# Tuning a nanobody against a DUF968 domain-containing protein

The target, a DUF968 domain-containing protein from Enterobacteriaceae: KTVVSIAVDPESPESFMRRPKRCRWVNEKYTRWVKTQPCACCGKPADDPHHLIGHGQGGMGTKSHDIFTLPLCREHHNELHADPLAFEKKYGSQIELIFRFLDHAFATGVLG

The starting nanobody, numbered sequentially along its chain: EVQLVESGGGLVQAGGSLRLSCVASGITIENVPMAWYRQPPGNERDWVATIGIGTTDYADSVKGRFTVSRDNAKNTLYLQMNSLEPEDTATYYCWDTGYLIWGQGTLVTVSS

In silico complex, binder last:
Amino acid sequence: KTVVSIAVDPESPESFMRRPKRCRWVNEKYTRWVKTQPCACCGKPADDPHHLIGHGQGGMGTKSHDIFTLPLCREHHNELHADPLAFEKKYGSQIELIFRFLDHAFATGVLG
Amino acid sequence: EVQLVESGGGLVQAGGSLRLSCVASGITIENVPMAWYRQPPGNERDWVATIGIGTTDYADSVKGRFTVSRDNAKNTLYLQMNSLEPEDTATYYCWDTGYLIWGQGTLVTVSS
């Protein structure tokens, strides 16, 4: 059973910087758990966790926070990367899906 | 409150049949992709079947023996399990892609 805690540090040095460096939240325990969950689109087994793309997140050579991941099967993962706008019209926005998945993670005690 | 409640599990002899039910409340399951998974004792959850919009798909180990279906009027997902084998012994869970949640599970024990 996976339990992942989120640290809170109001005194983080980056919080005091005039031009703060963006810190990416990385947690392999969480993403390993995400991989065990059914595809958010169809319920088949997930492939590697999908990191949020677009919506002000990620880009060439960068990833969004590990907290912003979804379990997707290979087919739906590929579909999303091929045409994110078409995917979101068909299945709903990545933001909404991630919100629901995070709610699931908190409700089941994986995150706390 | 949104929840899924599985039932119909029990002890059955090899070669026998059982029908599992997953009753949804707080949501309508019509046109929502759903899945059955199972967790054998001491093992991880394994995919069993998926029902989409007009489609079904099955793990190779259960093809021809298990049938997934739904009754929209009763807001219930079914898994008909025939020709049961001891290797089918597991706790069976339903999964809902609408809210990305699991049911509580129902135990199936197949004796030889």

All structures and binding effects here are computed estimates that await experimental confirmation.

## 1. Binder positions 97, 98 and 100

Do proline in place of Thr97, lysine in place of Gly98 and methionine in place of Leu100 qualify as an improvement? They don't; predicted binding is flat, so the starting design remains the template, the best design so far.

Within the binder's CDR3 loop, Met100 adds packing against target His104. However, Pro97 loses target Ala40, and Lys98 loses the backbone hydrogen bond to target Arg100. Gains and losses may cancel.

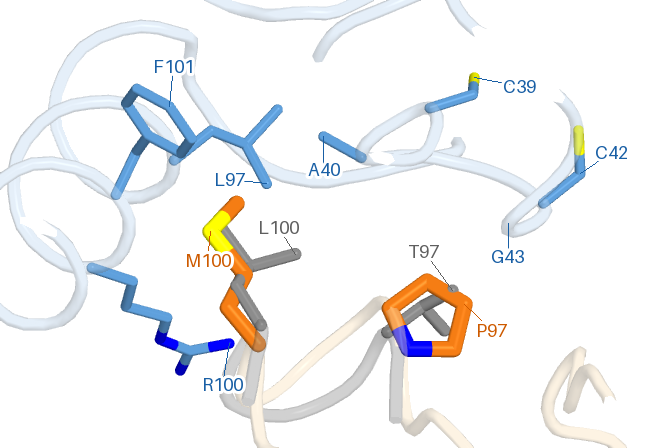
Binder Met100 and Pro97 near target Ala40, Cys42 and Phe101, with old side chains gray, new ones orange and target residues blue. Here and below, any dashes link polar atoms that lie close in one sampled model; some don't hold up in repeat predictions, and the text doesn't count them.

## 2. Binder positions 95, 97 and 101

Would valine in place of Trp95, tryptophan in place of Thr97 and threonine in place of Ile101 give the target a stronger partner? No, a much weaker predicted one.

No reliable complex emerges. In the template, Trp95 covers target Pro38 and Thr97 fits against target Ala40, Cys41 and Cys42. Shrinking one could leave a gap, while enlarging the other could cause crowding.

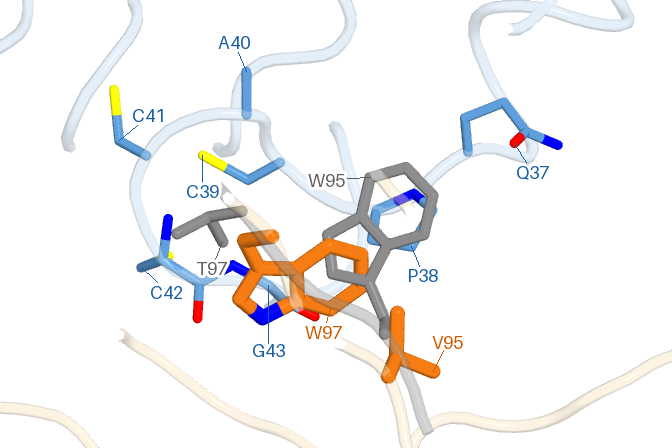
Binder Trp97 and Val95 beside target Pro38, Ala40 and Cys42.

## 3. Binder positions 99, 100 and 101

Is a variant with lysine in place of Tyr99, isoleucine in place of Leu100 and histidine in place of Ile101 the better binder? No, it is predicted far worse.

Ile100 loses target Ala40 but keeps the other contacts leucine made, and neither Lys99 nor His101 touches the target steadily. Such modest changes don't explain the drop.

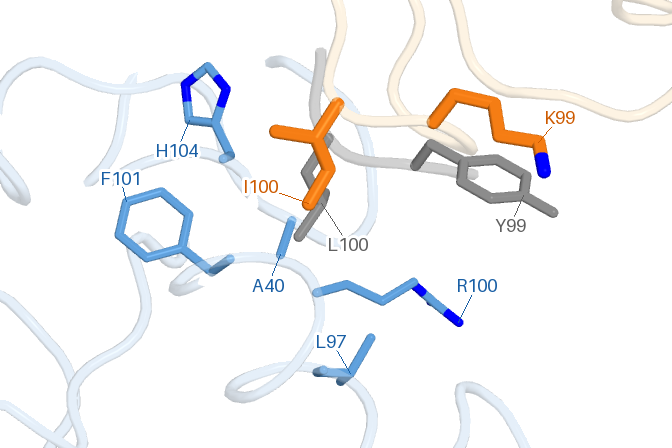
Binder Ile100 and Lys99 with target Arg100, Phe101 and His104.

## 4. Binder positions 33, 35 and 100

Do leucine in place of Pro33, histidine in place of Ala35 and methionine in place of Leu100 improve complementarity? No, modelled binding worsens sharply.

The variant finds no dependable binding position. Pro33 and Ala35, in CDR1, normally rest on target Cys42 and Gly43, where larger side chains may not fit. Met100 has already appeared in an intact complex, making it the weaker suspect.

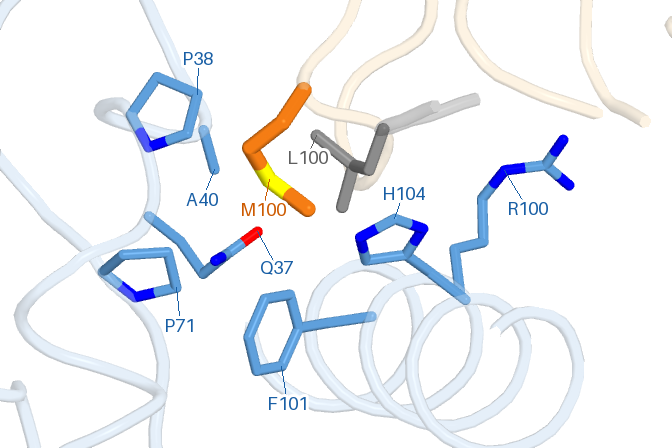
Binder Met100 among target Ala40, Phe101 and His104.

## 5. Binder position 95

Does alanine in place of Trp95 earn a place in the template? It doesn't; predicted binding falls steeply.

This swap alone leaves the docking uncertain. Tryptophan lays a broad ring against target Pro38, and a methyl group probably cannot replace that nonpolar surface.

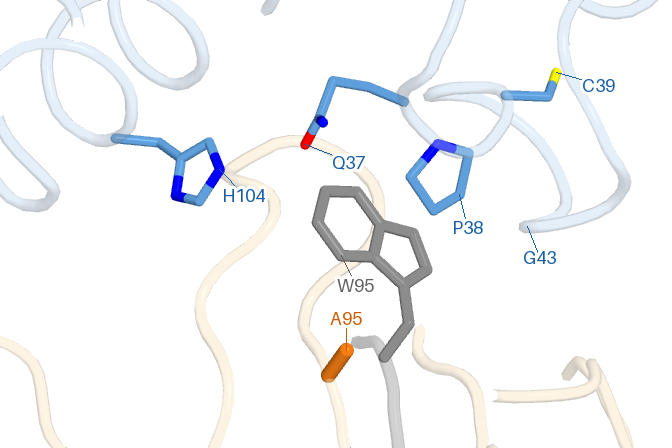
Binder Ala95 near target Pro38.

## 6. Binder positions 50, 95 and 101

Would tyrosine in place of Thr50, phenylalanine in place of Trp95 and valine in place of Ile101 make a stronger partner? No, a far weaker one is predicted.

No convincing arrangement forms. Phenylalanine retains a ring for target Pro38, and Ile101 had no steady contact. Suspicion therefore falls on CDR2, where tyrosine may be too large for Thr50's space beside target Lys44.

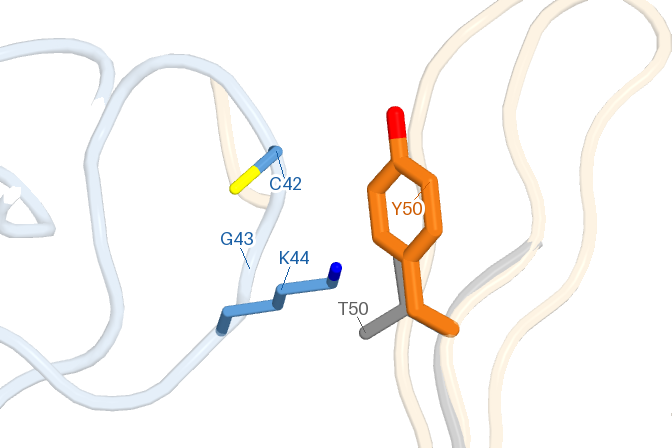
Binder Tyr50 by target Cys42, Gly43 and Lys44, with the variant laid onto the earlier design's pose.

## 7. Binder positions 95 and 98

Is the variant with leucine in place of Trp95 and aspartate in place of Gly98 predicted to bind better? Yes, and it becomes the template.

Leu95 still packs against target Pro38. Asp98 keeps glycine's backbone hydrogen bond to target Arg100 and adds a salt bridge, pairing opposite charges. Nearby, binder Thr50 gains a hydrogen bond to the backbone of target Cys42, while binder Tyr37 loses Pro38.

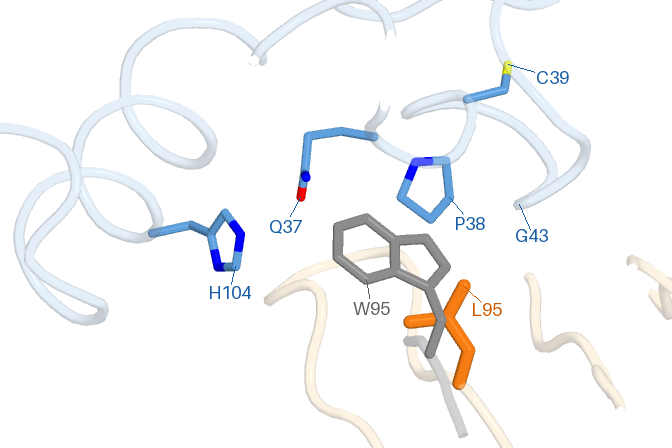
Binder Leu95 beside target Pro38 and His104.

## 8. Binder position 95

Does tryptophan in place of Leu95 improve the fit? No, computed binding is about unchanged, and Leu95 stays.

Both residues cover target Pro38. Binder Tyr37 regains that proline, while Thr50 gives up its new hydrogen bond. This variant differs from the start only by Asp98, which points to aspartate as the source of the previous gain.

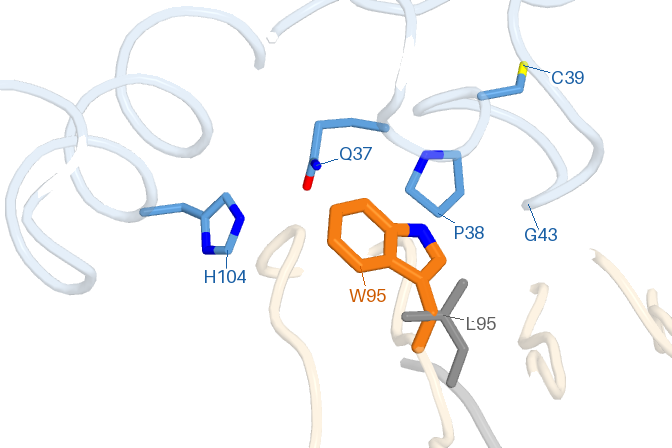
Binder Trp95 beside target Pro38 and Gly43.

## 9. Binder positions 95 and 100

Do serine in place of Leu95 and valine in place of Leu100 qualify for keeping? They don't; predicted binding drops a long way.

The complex becomes uncertain. Both leucines packed on target Pro38, and Leu100 also reached target Phe101 and His104. Shorter side chains probably leave this patch poorly covered.

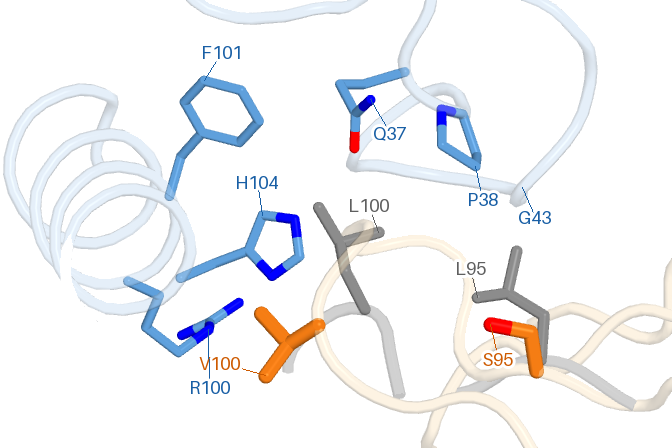
Binder Val100 and Ser95 near target Pro38 and Phe101, with the variant laid onto the earlier design's pose.

## 10. Binder positions 50 and 100

Would isoleucine in place of both Thr50 and Leu100 offer the target a stronger partner? No, a roughly equivalent one is predicted, so the template stands.

Lacking a hydroxyl, Ile50 trades the hydrogen bond to target Cys42 for packing that extends to Gly43 and Lys44. Ile100 keeps leucine's contacts with target Pro38, Phe101 and His104, so it seems tolerable here.

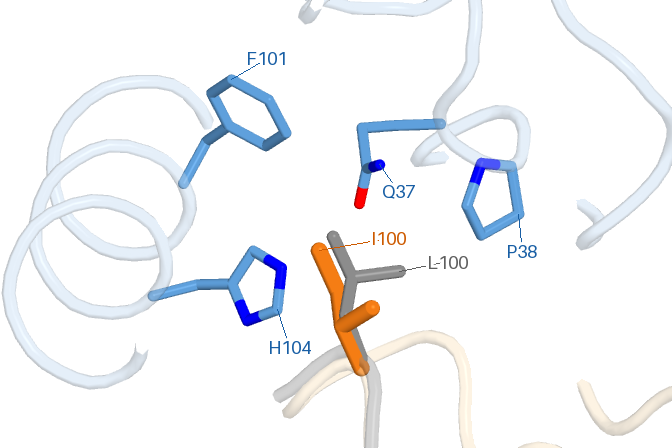
Binder Ile100 with target Pro38, Phe101 and His104.

## 11. Binder positions 95 and 97

Is a variant with glutamine in place of Leu95 and leucine in place of Thr97 the better binder? No, it is predicted much worse.

No trustworthy complex appears. Glutamine's polar amide may suit target Pro38 poorly, and leucine may crowd the target loop from Cys39 to Gly43, which Thr97 only brushed.

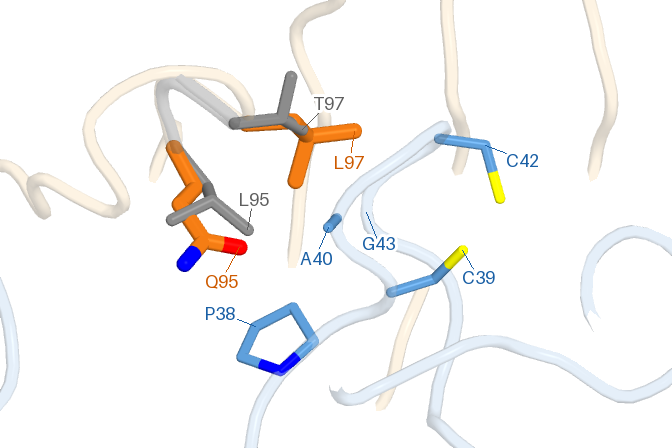
Binder Leu97 and Gln95 near target Pro38, Ala40 and Cys42, with the variant laid onto the earlier design's pose.

## 12. Binder positions 35, 50 and 99

Do serine in place of Ala35, asparagine in place of Thr50 and leucine in place of Tyr99 improve complementarity? No, modelled binding worsens greatly.

Ser35 stops packing on target Gly43 and takes over the hydrogen bond to target Cys42, while Asn50 shifts to target Lys44. Leu99, like tyrosine, only grazes the target. Binder Asp98 loses its backbone bond to target Arg100, so the polar swaps may unsettle the wider fit.

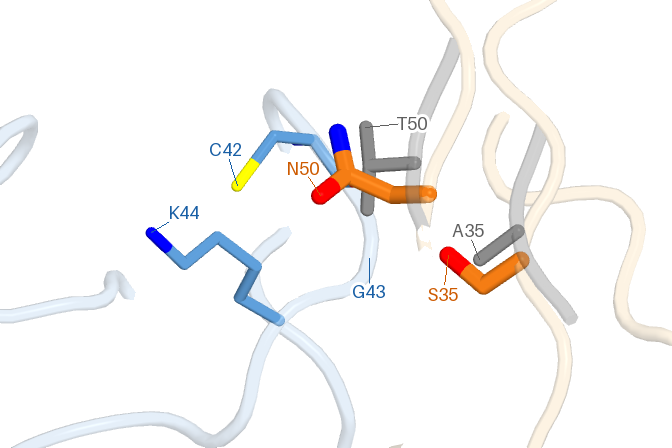
Binder Asn50 and Ser35 beside target Cys42, Gly43 and Lys44.

## 13. Binder position 100

Does methionine in place of Leu100 qualify on its own? It does; predicted binding goes up, and Met100 joins the template.

Methionine keeps target Pro38 and His104, and exchanges Phe101 for Ala40. Its flexible, unbranched chain may settle more comfortably between the target's loop and helix.

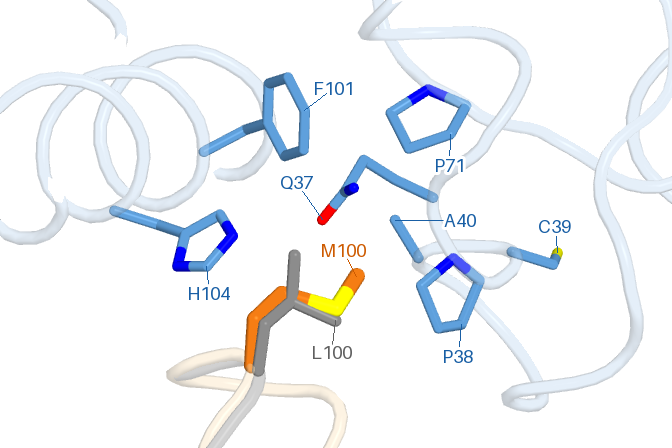
Binder Met100 among target Pro38, Ala40 and His104.

## 14. Binder positions 57, 98 and 99

Would asparagine in place of Asp57, glycine in place of Asp98 and threonine in place of Tyr99 make a stronger partner? No, a far weaker predicted one.

Two salt bridges disappear: binder Asp57 with target Lys44, and binder Asp98 with target Arg100. Gly98 keeps the backbone bond and Thr99 stays peripheral, so the lost charges are the likely cause.

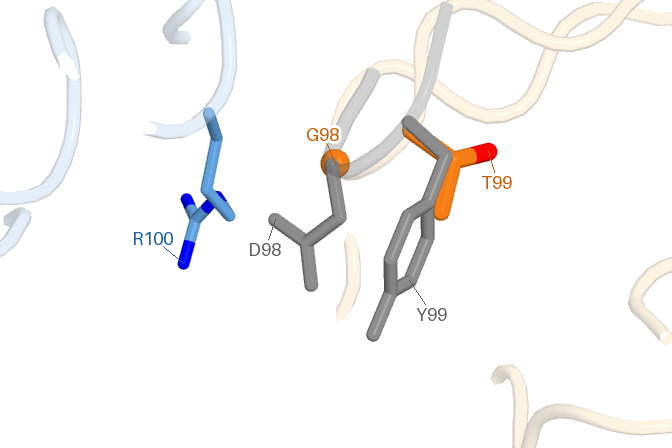
Binder Gly98 and Thr99 with target Arg100.

## 15. Binder positions 34, 95 and 99

Is a variant with isoleucine in place of Met34, tyrosine in place of Leu95 and leucine in place of Tyr99 the better binder? No, it is predicted comparable and is set aside.

Tyr95 covers target Pro38 and adds Gly43, but binder Met100 loses target Pro38 and Ala40, perhaps offsetting that. Binder positions 34 and 99 contribute little contact before or after.

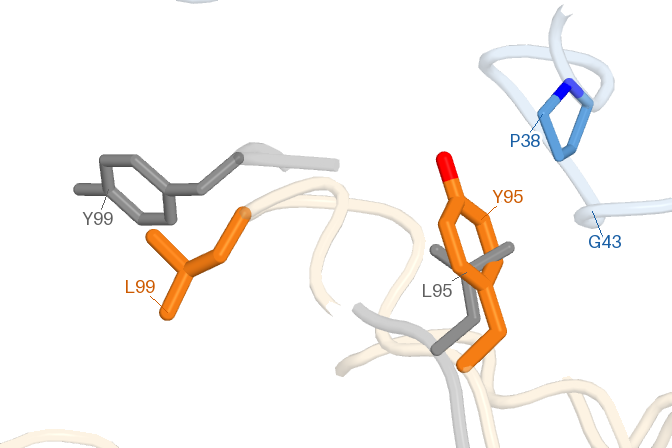
Binder Tyr95 and Leu99 with target Pro38 and Gly43.

## 16. Binder positions 35, 57 and 99

Do histidine in place of Ala35, asparagine in place of Asp57 and arginine in place of Tyr99 improve the fit? No, computed binding worsens severely.

The variant has no well-defined placement. Histidine may again crowd target Gly43, and asparagine lacks the charge that paired with target Lys44. Tyr99 only skimmed target His104, and arginine's effect cannot be separated.

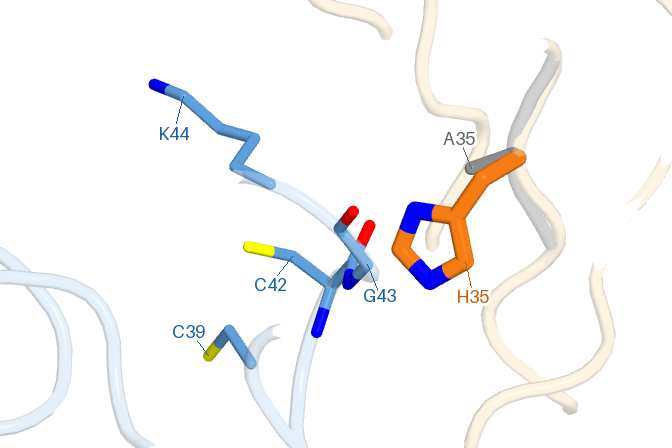
Binder His35 near target Gly43 and Lys44, with the variant laid onto the earlier design's pose.

## 17. Binder positions 53, 97 and 99

Do leucine in place of Ile53, glycine in place of Thr97 and phenylalanine in place of Tyr99 merit keeping? They don't; predicted binding goes down.

Leu53 and Gly97 make no steady contact, while Phe99 moves onto the target loop from Ala40 to Gly43. Binder Asp98 loses its backbone bond to target Arg100, and binder Met100 loses target Ala40. Glycine's flexibility may let CDR3 rearrange unfavorably.

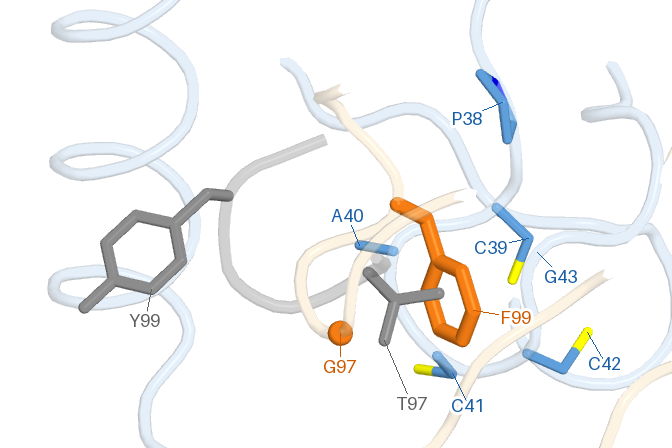
Binder Phe99 and Gly97 by target Ala40 through Gly43, with the old binder laid onto the new pose.

## 18. Binder positions 53, 95 and 99

Would valine in place of Ile53, tryptophan in place of Leu95 and arginine in place of Tyr99 give the target a stronger partner? Yes, a stronger one is predicted, and all three enter the template.

Trp95 now spans target Pro38 and His104, and binder Tyr37 regains Pro38. Val53 and Arg99 have no steady contacts. The broader packing may help, but tryptophan alone was neutral earlier, so no single swap can claim the gain.

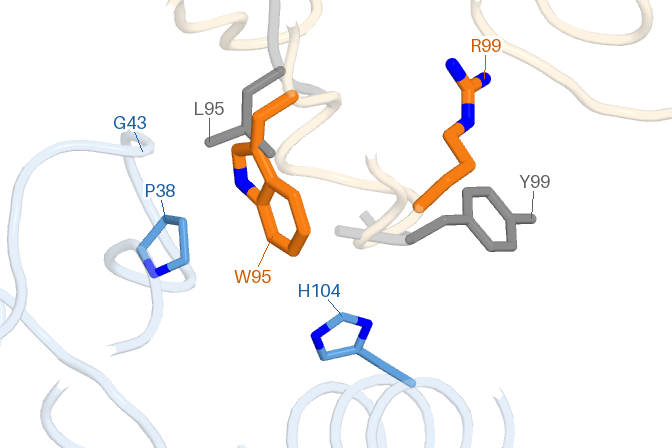
Binder Trp95 and Arg99 with target Pro38 and His104.

## 19. Binder positions 33, 99 and 100

Is a variant with tyrosine in place of Pro33, tyrosine in place of Arg99 and lysine in place of Met100 the better binder? No, it is predicted far worse.

Tyr33 adds target Cys41 to Cys42, and Tyr99 makes no steady contact. Lys100 loses target Ala40 and Arg100, and binder Trp95 loses target His104. A positive charge probably suits this largely nonpolar patch poorly, especially near the target's arginine.

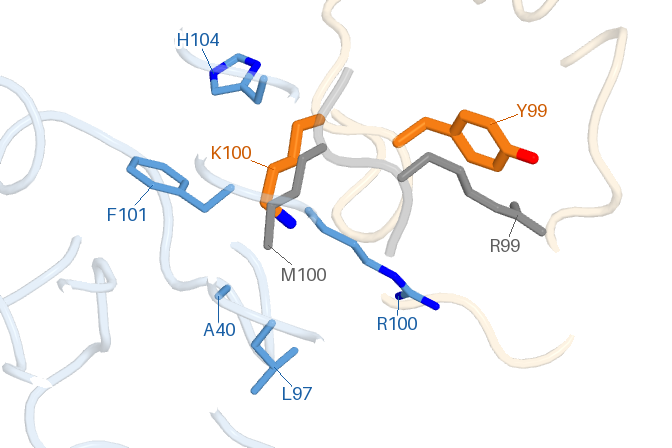
Binder Lys100 and Tyr99 near target Arg100, Phe101 and His104.

## What the target wants

The best design is variant 18: EVQLVESGGGLVQAGGSLRLSCVASGITIENVPMAWYRQPPGNERDWVATIGVGTTDYADSVKGRFTVSRDNAKNTLYLQMNSLEPEDTATYYCWDTDRMIWGQGTLVTVSS

It carries Val53, Asp98, Arg99 and Met100, with its original Trp95 restored. Its modelled interface is confident, and it is predicted to bind far better than the start.

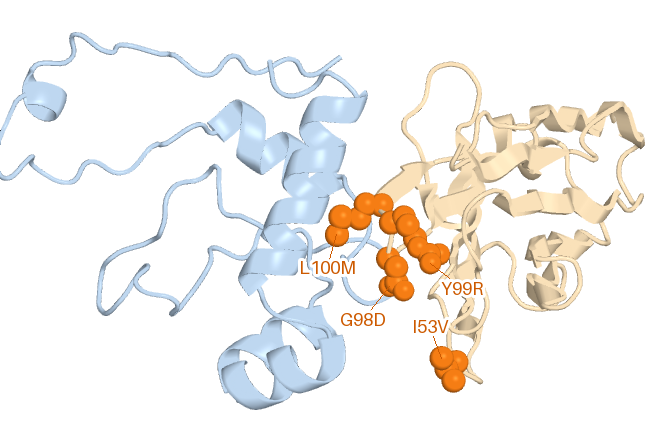
The final complex, with the target pale blue, the binder pale orange and side chains that differ from the start as orange spheres.

The predictions favor a large hydrophobic side chain at binder position 95, such as tryptophan, leucine or tyrosine, covering target Pro38 alongside framework Tyr37 and Trp102. At binder position 100 they favor methionine, which packs against target Ala40, Arg100, Phe101 and His104 and keeps a backbone hydrogen bond to His104.

They also favor aspartate at binder positions 57 and 98, facing target Lys44 and Arg100, although Asp98 shows only its backbone bond in the final model. Along the target loop from Ala40 to Pro45, compact binder residues at 33, 35, 50 and 97 fare best, supported by framework Trp47 on target Lys44 and Pro45.

The predictions argue against small or strongly polar residues at binder position 95, bulky ones pressed against that loop, lysine at 100 and removal of the two acidic residues. Apart from alanine at 95, these warnings rest on combined swaps and remain inferences.